# Designing an antibody against a MoaD/ThiS family protein

The target is a MoaD/ThiS family protein from a Desulfurococcaceae archaeon.

Target sequence: MVRVIYAGALRELAGVAEDVLRLPGGEVGLGELLRRLVVLRPGLALAERVSPMIWVFVNGRQVLPTDSVRVRDGDTVLLMPPLYEGG

The site spans a helical surface and nearby loops, and the binder is an antibody Fv.

Starting design: VH: QVQLVQSGAEVKKPGASVKVSCKASGYTFTFAIMHWVRQAPGQGLEWMGEINIKTGKTNYNEKFNTRVTMTRDTSTSTVYMELSSLRSEDTAVYYCVLELFWNLGGLNNYWGQGTTVTVSS VL: DIQLTQSPSFLSASVGDRVTITCSASTSIFSLEWYQQKPGKAPKLLIYTTSMLQSGVPSRFSGSGSGTEFTLTISSLQPEDFATYYCHQKDSLPFTFGQGTKLEIK

Structure prediction before any mutation:
């Protein structure tokens, strides 16, 4: 199971504060996980309209979708918009 | 517009090596993964591996064991795939495939034109 | 080591027919892609994340499924849809393709 937490405006776009997802092979690439979240929570597709970039953290470490990051059972993934409004 | 141009066709003998290049243009290399996929005549598609263009980290299909090596040269925007100890069953068209990541909703896949490698005695 | 098995391997159909191609995975997978390939050309992505239509792909194409069973549907077959279709998984290394389904027009 992977826990996905939505922060800031993403929480309202997703309609939930978090999701728990099953990983059939015990792991998955971050990019595939992110694509699945948009299918699961269609409101997340609107995130591109309010922010050109979404920050992703795996177990507290910031990552990019192009990093060769595998998300595994027990991991926590945090999605948040950039918070650069006056600091 | 993104373009991938691969090196020309190669004819090799069993036991030789081949190095196929894939030059990308029309974007920056910063947030991309290059995959290599091959297709033998009349056969299906086979994923060979990938290289993270920014970090150089690779993941290879174990079927090729240590025979495949992927490298990149960011100064020329070029990725290379080298296959050693060639056999007749390595005769195939080899494709580079660029995967771009932007935001959650943005994914673009671009395919090179293919490079034919023929292994014959 | 996820095996993808397509059904049927070969299909003959008429223009206007509804065509369905099935992809079965050896274990449950997170998502699936569908590719179209015409002779002498590189494959073209049709469907990503099981059901999302790639930009520029006609709306007569659709994808569905979950777990181990996935489908590609062409609602009204057109002459330009003569091609080979492949499913593809990127859930677990090594990434794999189905063996292909060759679609011929009667």
């Amino acid at each position: 199971m992977v826990r996905v937490i939505y922060a800031g405006a993403l929480r309202e776009l997703a309609g939930v504060a978090e999701d728990v997802l099953r990983l059939p092979g015990g792991e998955v690439g971050l990019g595939e996980l992110l694509r699945r979240l948009v299918v699961l929570r269609p409101g997340l597709a609107l995130a591109e309209r309010v922010s050109p970039m979404i920050w992703v953290f795996v177990n507290g470490r910031q990552v990019l979708p192009t990093d060769s990051v595998r998300v595994r059972d027990g991991d926590t993934v945090l999605l948040m918009p950039p918070l650069y409004e006056g600091g | 517009q993104v373009q991938l141009v691969q090196s020309g066709a190669e004819v090799k003998k069993p036991g030789a090596s081949v190095k196929v290049s894939c030059k990308a243009s029309g974007y920056t290399f910063t947030f991309a993964i290059m995959h290599w996929v091959r297709q033998a005549p009349g056969q299906g598609l086979e994923w060979m591996g990938e290289i993270n263009i920014k970090t150089g980290k690779t993941n290879y299909n174990e079927k090729f064991n240590t025979r495949v090596t992927m490298t990149r040269d960011t100064s020329t925007s070029t990725v290379y795939m080298e296959l050693s100890s060639l056999r007749s069953e390595d005769t195939a068209v080899y494709y580079c495939v660029l995967e771009l990541f932007w935001n959650l909703g943005g994914l673009n896949n671009y395919w090179g034109q293919g490079t034919t490698v023929t292994v014959s005695s | 080591d996820i095996q993808l098995t397509q059904s049927p391997s070969f299909l003959s159909a008429s223009v206007g027919d509804r065509v369905t191609i099935t992809c079965s995975a050896s274990t449950s997978i997170f998502s699936l892609e569908w590719y179209q390939q015409k002779p002498g050309k590189a494959p073209k992505l049709l469907i990503y994340t099981t059901s999302m239509l790639q930009s520029g792909v006609p709306s007569r194409f659709s994808g569905s499924g979950s777990g181990t069973e996935f489908t590609l549907t062409i609602s009204s077959l057109q002459p330009e849809d003569f091609a080979t279709y492949y499913c593809h998984q990127k859930d677990s290394l090594p990434f794999t393709f189905g063996q292909g389904t060759k679609l011929e027009i009667k």

Initially, VL meets the target around Glu32 and Arg36, while VH reaches from Arg35 to Ile54 and Thr66. Binder residues always carry VH or VL, and unlabelled residues are the target's. Numbering runs sequentially along each chain.

All structures and outcomes here are computed predictions, untested by experiment. Each variant is built on, and compared with, the best design so far, called the template.

## Contacts from both chains

Q: VH Phe31 touches Leu64 and Thr66, VH Asn103 contacts Glu48, Ser51, Met53 and Ile54, and VL Lys90 sits near Arg35. Would you keep or drop VH F31Y/N103Y with VL K90R?

A: Keep it as the template; predicted binding improves. VH Tyr31 retains Thr66, VH Tyr103 meets Ile54, Val56 and Pro65, and VL Arg90 forms a salt bridge with Glu32. Nonpolar packing and charge pairing may both contribute.

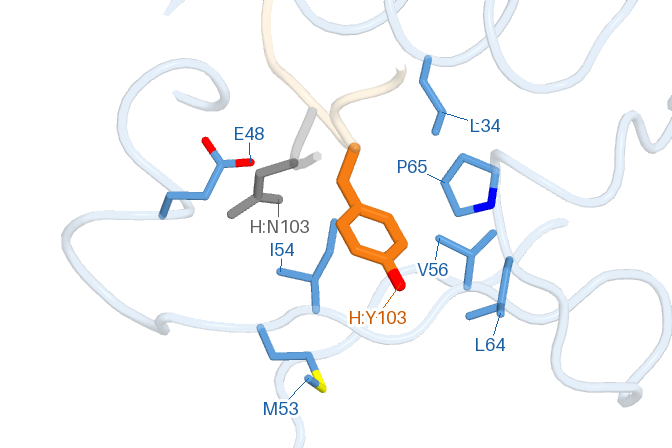
VH N103Y (old side chain gray, new orange) is shown with target Ile54, Val56 and Pro65 (blue). The close-ups each come from a single predicted structure, whose polar contacts are dashed; the text follows the consensus of the predictions, so the two can differ.

Q: VL Ile29 grazes Pro24, VL Thr49 rests against Arg36 and Val39, and the VL Asp91 backbone hydrogen-bonds to Arg70. What consequence does VL I29F/T49W/D91E have?

A: Predicted binding becomes much weaker. The binder cannot be placed reliably, so crowding by three larger side chains is only a guess.

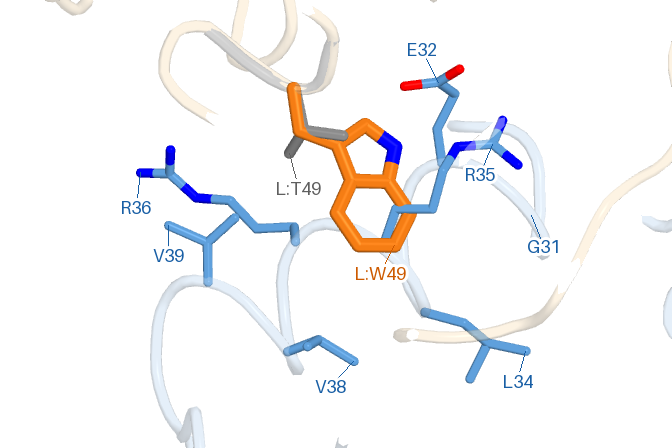
VL T49W is overlaid on the template's pose near Arg36 and Val39.

Q: VH Ile33 brushes Ser68, VH Asn52 hydrogen-bonds to Thr66 and Ser68, and VH Leu107 touches Arg35. Does VH I33Q/N52S/L107I hurt or help?

A: It hurts predicted binding. The pose is uncertain, though the shorter serine might miss asparagine's hydrogen bonds.

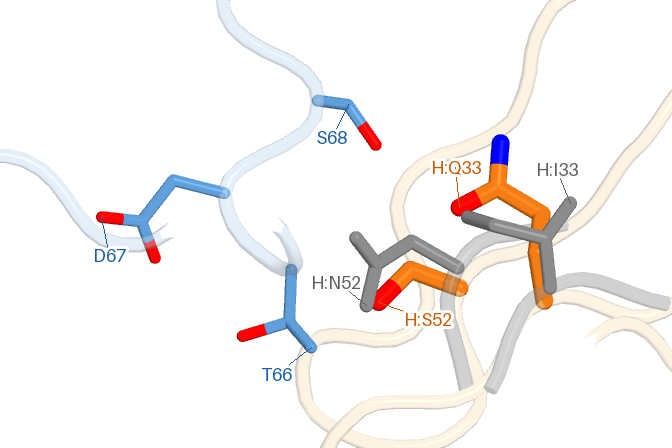
VH I33Q/N52S is overlaid on the template's pose near Thr66 and Ser68.

Q: VH Phe29 and VH Thr55 lack steady target contacts, and VL Ile29 grazes Pro24. How does VH F29S/T55N with VL I29L change affinity?

A: It is predicted to raise it, making this the template. The edited residues hardly touch the target, but VH Ile33 gains Thr66, VL Phe30 gains Glu32, and VH Asn59 hydrogen-bonds to Ser68. The benefit may be indirect.

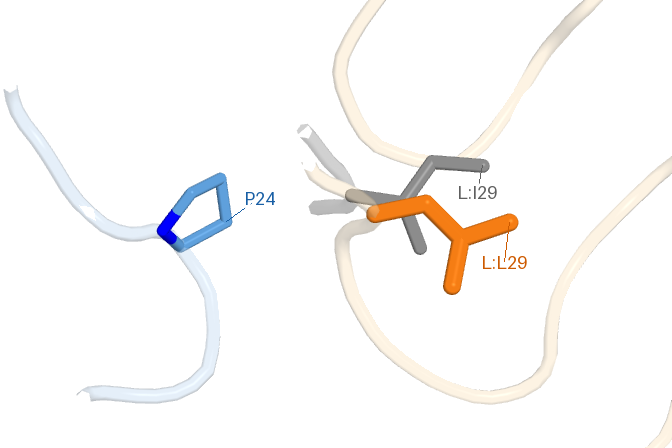
VL I29L is shown beside Pro24.

## CDR-H3 and the surrounding loops

Q: VH Tyr103 lies against Ile54, Val56 and Pro65. Is binding worse or better with VH Y103N?

A: Worse, in the prediction. Asparagine only skims Glu48, and VH Asn59 loses its bond to Ser68. The smaller side chain probably cannot replace the ring's packing.

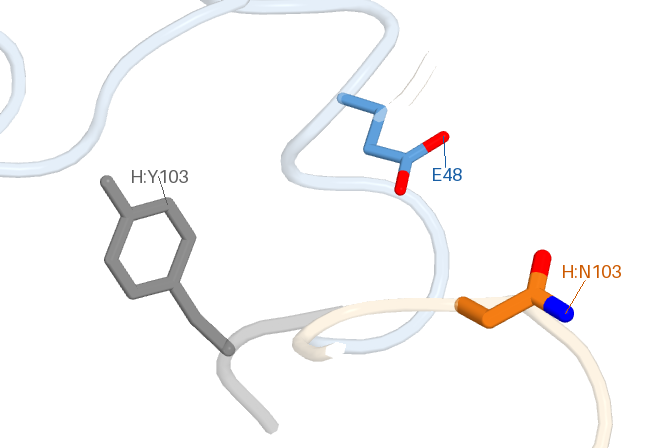
VH Y103N appears near Glu48, with the template overlaid on the variant's pose.

Q: VH Phe101 touches Pro65 and Thr66, VL Met52 touches Val39, and VL Ser92 grazes Arg70. What does VH F101V with VL M52E/S92K do to affinity?

A: It raises predicted affinity greatly, giving a new template with a shifted pose. VH Val101 meets Leu34 and Pro65, VL Glu52 keeps Val39, and VL Lys92 pairs with Glu27 despite nearby Arg70. VH residues 29 to 31 now engage Glu48, while VH Tyr103 leaves Ile54. The new seating may explain the gain, but no single edit can take credit.

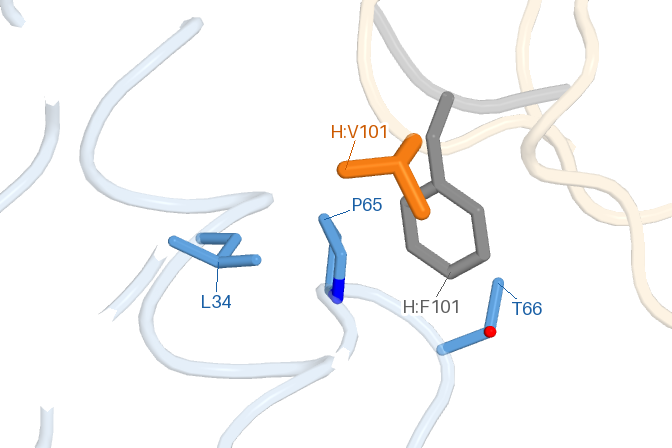
VH F101V appears near Leu34, Pro65 and Thr66, with the template overlaid on the variant's pose.

Q: VH Tyr103 now only brushes Val38 and Ala45. Would you keep or drop VH Y103N here?

A: Drop it; predicted binding suffers. Asparagine makes the same faint contacts, but VH Val101 loses Leu34. A larger residue may help support the loop.

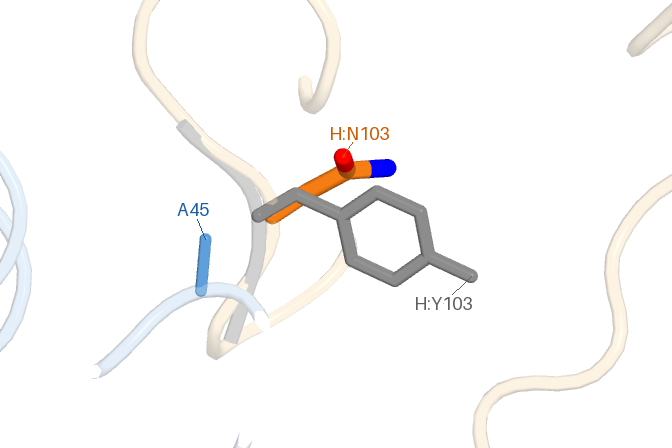
VH Y103N is shown beside Ala45.

Q: VH Tyr103 still brushes Val38 and Ala45. VL Phe30 nestles among Leu21, Leu23, Val28, Glu32, Leu33 and Arg36, and VL Thr49 touches Arg36 and Val39. What follows from VH Y103M with VL F30M/T49N?

A: Modelled binding becomes much weaker. VH Met103 grazes Val38, VL Met30 reaches only Pro24, Val28 and Arg36, and VL Asn49 keeps just Val39. Removing the ring from a largely hydrophobic patch is a plausible cause, though not isolated.

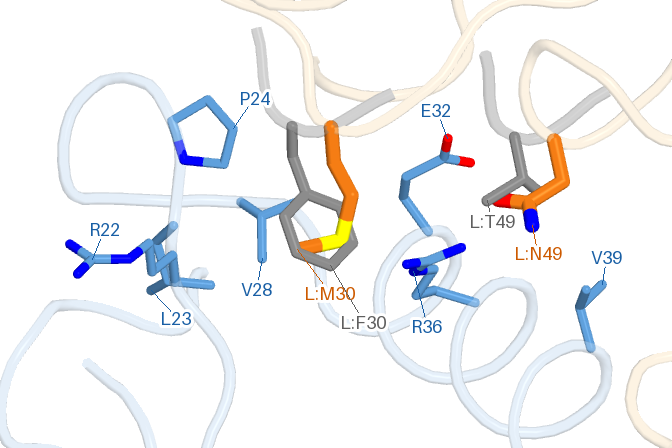
VL F30M/T49N is shown with Pro24, Val28, Arg36 and Val39.

Q: VH Thr30 hydrogen-bonds to Glu48, VH Trp102 contacts Leu34, Val38, Ala47, Glu48, Ile54 and Pro65, and VH Tyr103 skims Val38 and Ala45. Does VH T30L/W102Y/Y103R hurt or help?

A: It hurts predicted binding badly. The pose shifts, and although VH Arg103 pairs with Glu48, neither VH Leu30 nor VH Tyr102 holds a steady contact. One salt bridge probably cannot repay the lost packing and hydrogen bonds.

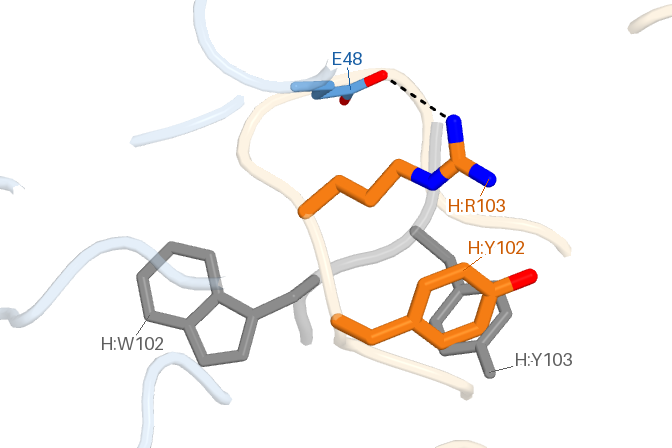
VH W102Y/Y103R appears near Glu48, with the template overlaid on the variant's pose.

## Around Glu32 and Arg35

Q: VH Leu107 has no steady target contact in this template. How does VH L107A change affinity?

A: It is expected to raise it, and this variant becomes the template. VH Ala107 settles against Arg35, and VH Leu104 gains Val38. Less bulk probably lets the loop lie closer to the helix.

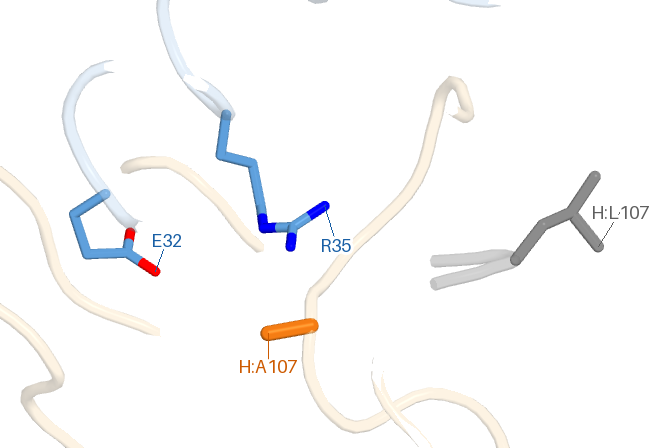
VH L107A appears near Glu32 and Arg35, with the template overlaid on the variant's pose.

Q: VL Asp91 touches Val28 and shares a backbone hydrogen bond with Gly29. Is binding worse or better with VL D91P?

A: Far worse, as computed, and no reliable pose emerges. Proline lacks an amide hydrogen and restricts the backbone, so it may disrupt that bond or the loop's shape.

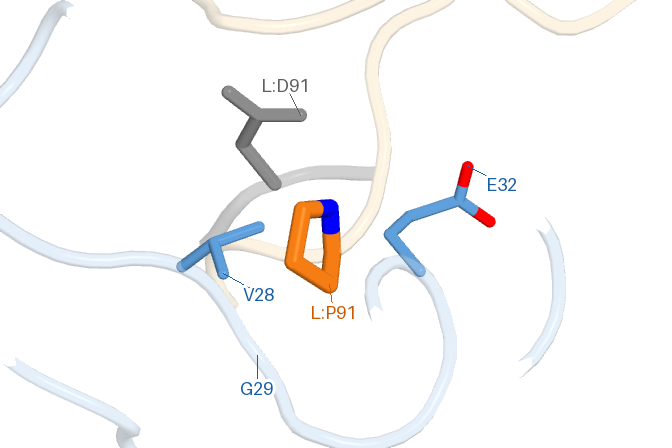
VL D91P is overlaid on the template's pose near Val28 and Gly29.

Q: VH Ile33 touches Thr66, VH Asn59 hydrogen-bonds to Ser68, and VL Arg90 pairs with Glu32. What does VH I33V/N59F with VL R90Y do to affinity?

A: It lowers predicted affinity sharply. VH Val33 keeps Thr66, VH Phe59 loses Ser68, and VL Tyr90 touches Glu32 and Arg35 without a salt bridge. Backbone bonds from VH Leu100 and VH Gly105 to Arg35 also disappear. These polar losses may act together.

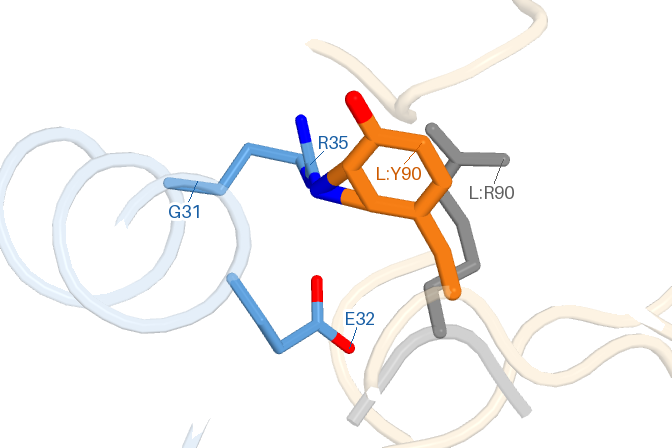
VL R90Y is shown with Glu32 and Arg35.

## Around Thr66 and Asp67

Q: VH Ile33 rests against Thr66. Would you keep or drop VH I33Q alone?

A: Drop it; predicted binding suffers greatly. Glutamine still touches Thr66, but VH Ser29 and VH Thr30 lose their bonds to Glu48, and VH Glu99 approaches the similarly charged Asp67. Isoleucine may help position CDR-H1.

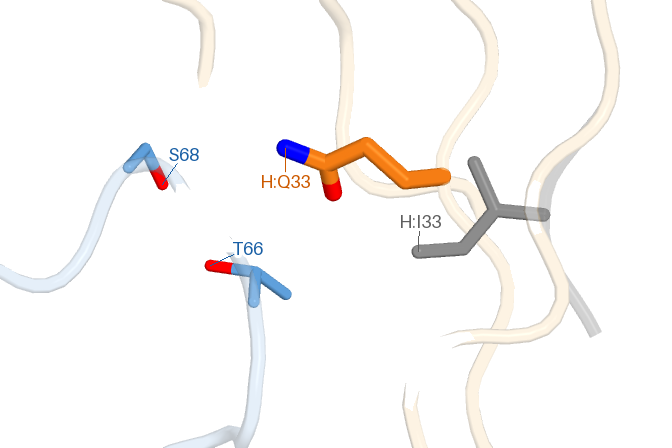
VH I33Q is shown with Thr66 and Ser68.

Q: VH Tyr31 contacts Glu48, Pro65 and Thr66 and hydrogen-bonds to the Ile54 backbone. VH Ala32 grazes Thr66, and VH Lys57 pairs with Asp67. What consequence does VH Y31N/A32E/K57H have?

A: Predicted binding becomes much weaker. In a shifted pose, VH Asn31 merely brushes Leu64, the other edited residues lack steady contacts, and the CDR-H1 bonds to Glu48 vanish. Losing both the ring and the salt bridge likely contributes.

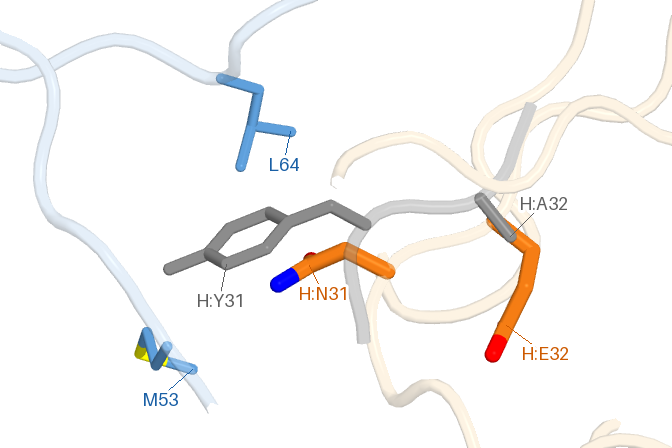
VH Y31N/A32E appears near Met53 and Leu64, with the template overlaid on the variant's pose.

## The charges at Arg35 and Glu48

Q: VH Ser29 hydrogen-bonds to Glu48, VH Glu99 pairs with Arg35, and VL Asp91 contacts Val28 and Gly29. Does VH S29G/E99R with VL D91E hurt or help?

A: It hurts predicted binding severely, leaving no dependable pose. Repulsion between VH Arg99 and Arg35 is plausible, but the other edits could also matter.

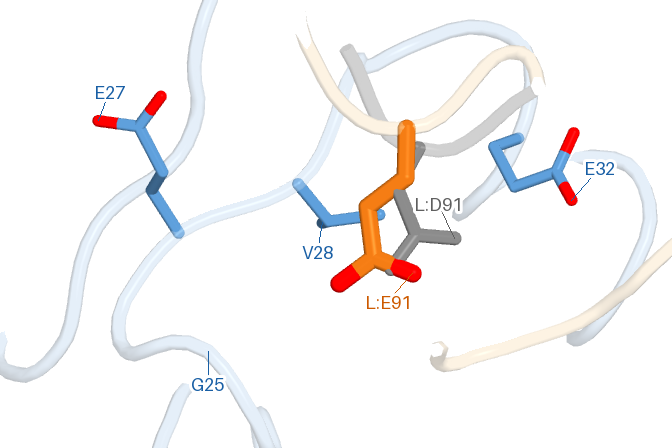
VL D91E is shown with Glu27, Val28 and Glu32.

Q: VH Tyr103 lightly touches Arg35, Val38 and Ala45. How does VH Y103R alone change affinity?

A: Predicted affinity is about unchanged, so the template stays. VH Arg103 gains a salt bridge to Glu48 while VH Thr30 loses a hydrogen bond there, perhaps an even trade. This suggests that VH T30L/W102Y/Y103R suffers mainly through one or both of its other edits.

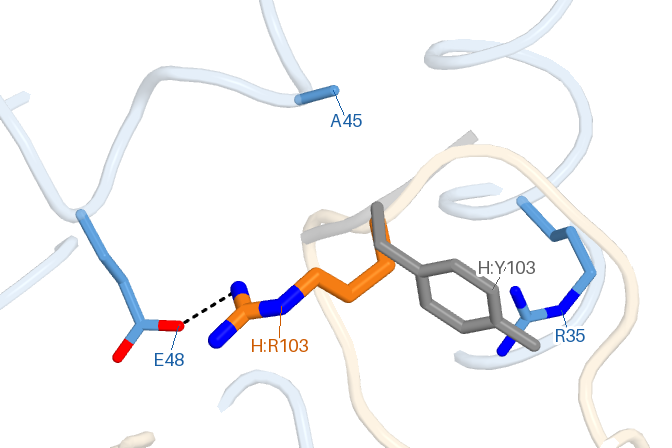
VH Y103R is shown with Arg35, Ala45 and Glu48.

## The whole interface

The best design is the template reached with VH L107A. It carries VH F29S/F31Y/T55N/F101V/N103Y/L107A and VL I29L/M52E/K90R/S92K, and is predicted to bind far better than the start.

Final design: VH: QVQLVQSGAEVKKPGASVKVSCKASGYTSTYAIMHWVRQAPGQGLEWMGEINIKNGKTNYNEKFNTRVTMTRDTSTSTVYMELSSLRSEDTAVYYCVLELVWYLGGANNYWGQGTTVTVSS VL: DIQLTQSPSFLSASVGDRVTITCSASTSLFSLEWYQQKPGKAPKLLIYTTSELQSGVPSRFSGSGSGTEFTLTISSLQPEDFATYYCHQRDKLPFTFGQGTKLEIK

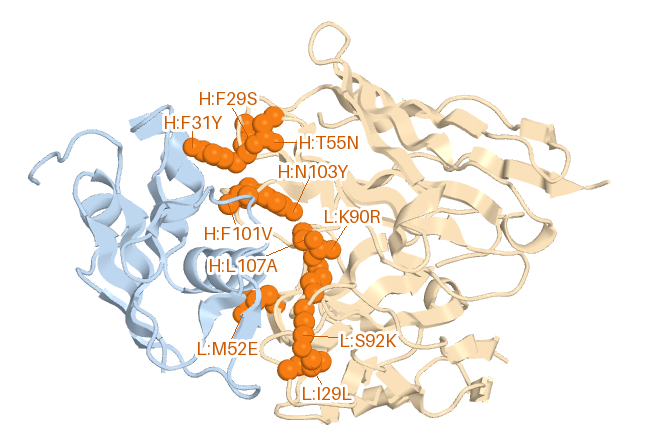
The final complex shows the target in pale blue, the binder in pale orange and the changed side chains as orange spheres.

The predictions favor aromatic residues on two largely hydrophobic patches: VL Phe30 by Leu23, Val28 and Leu33, and VH Tyr31 and VH Trp102 around Ile54 and Pro65, beside a compact VH Val101.

They also favor complementary charges: VH Glu99 for Arg35, VH Lys57 for Asp67, VL Arg90 for Glu32 and VL Lys92 for Glu27. Small polar side chains supply hydrogen bonds, from VH Ser29 and VH Thr30 to Glu48 and from VH Asn52 and VH Asn59 to Thr66 and Ser68. These preferences rest on grouped edits, so each is tentative.

Single edits give clearer guidance, favoring a small alanine at VH 107, a nonpolar isoleucine at VH 33, and a large tyrosine or arginine at VH 103. The predictions argue against glutamine at VH 33, asparagine at VH 103 and proline at VL 91.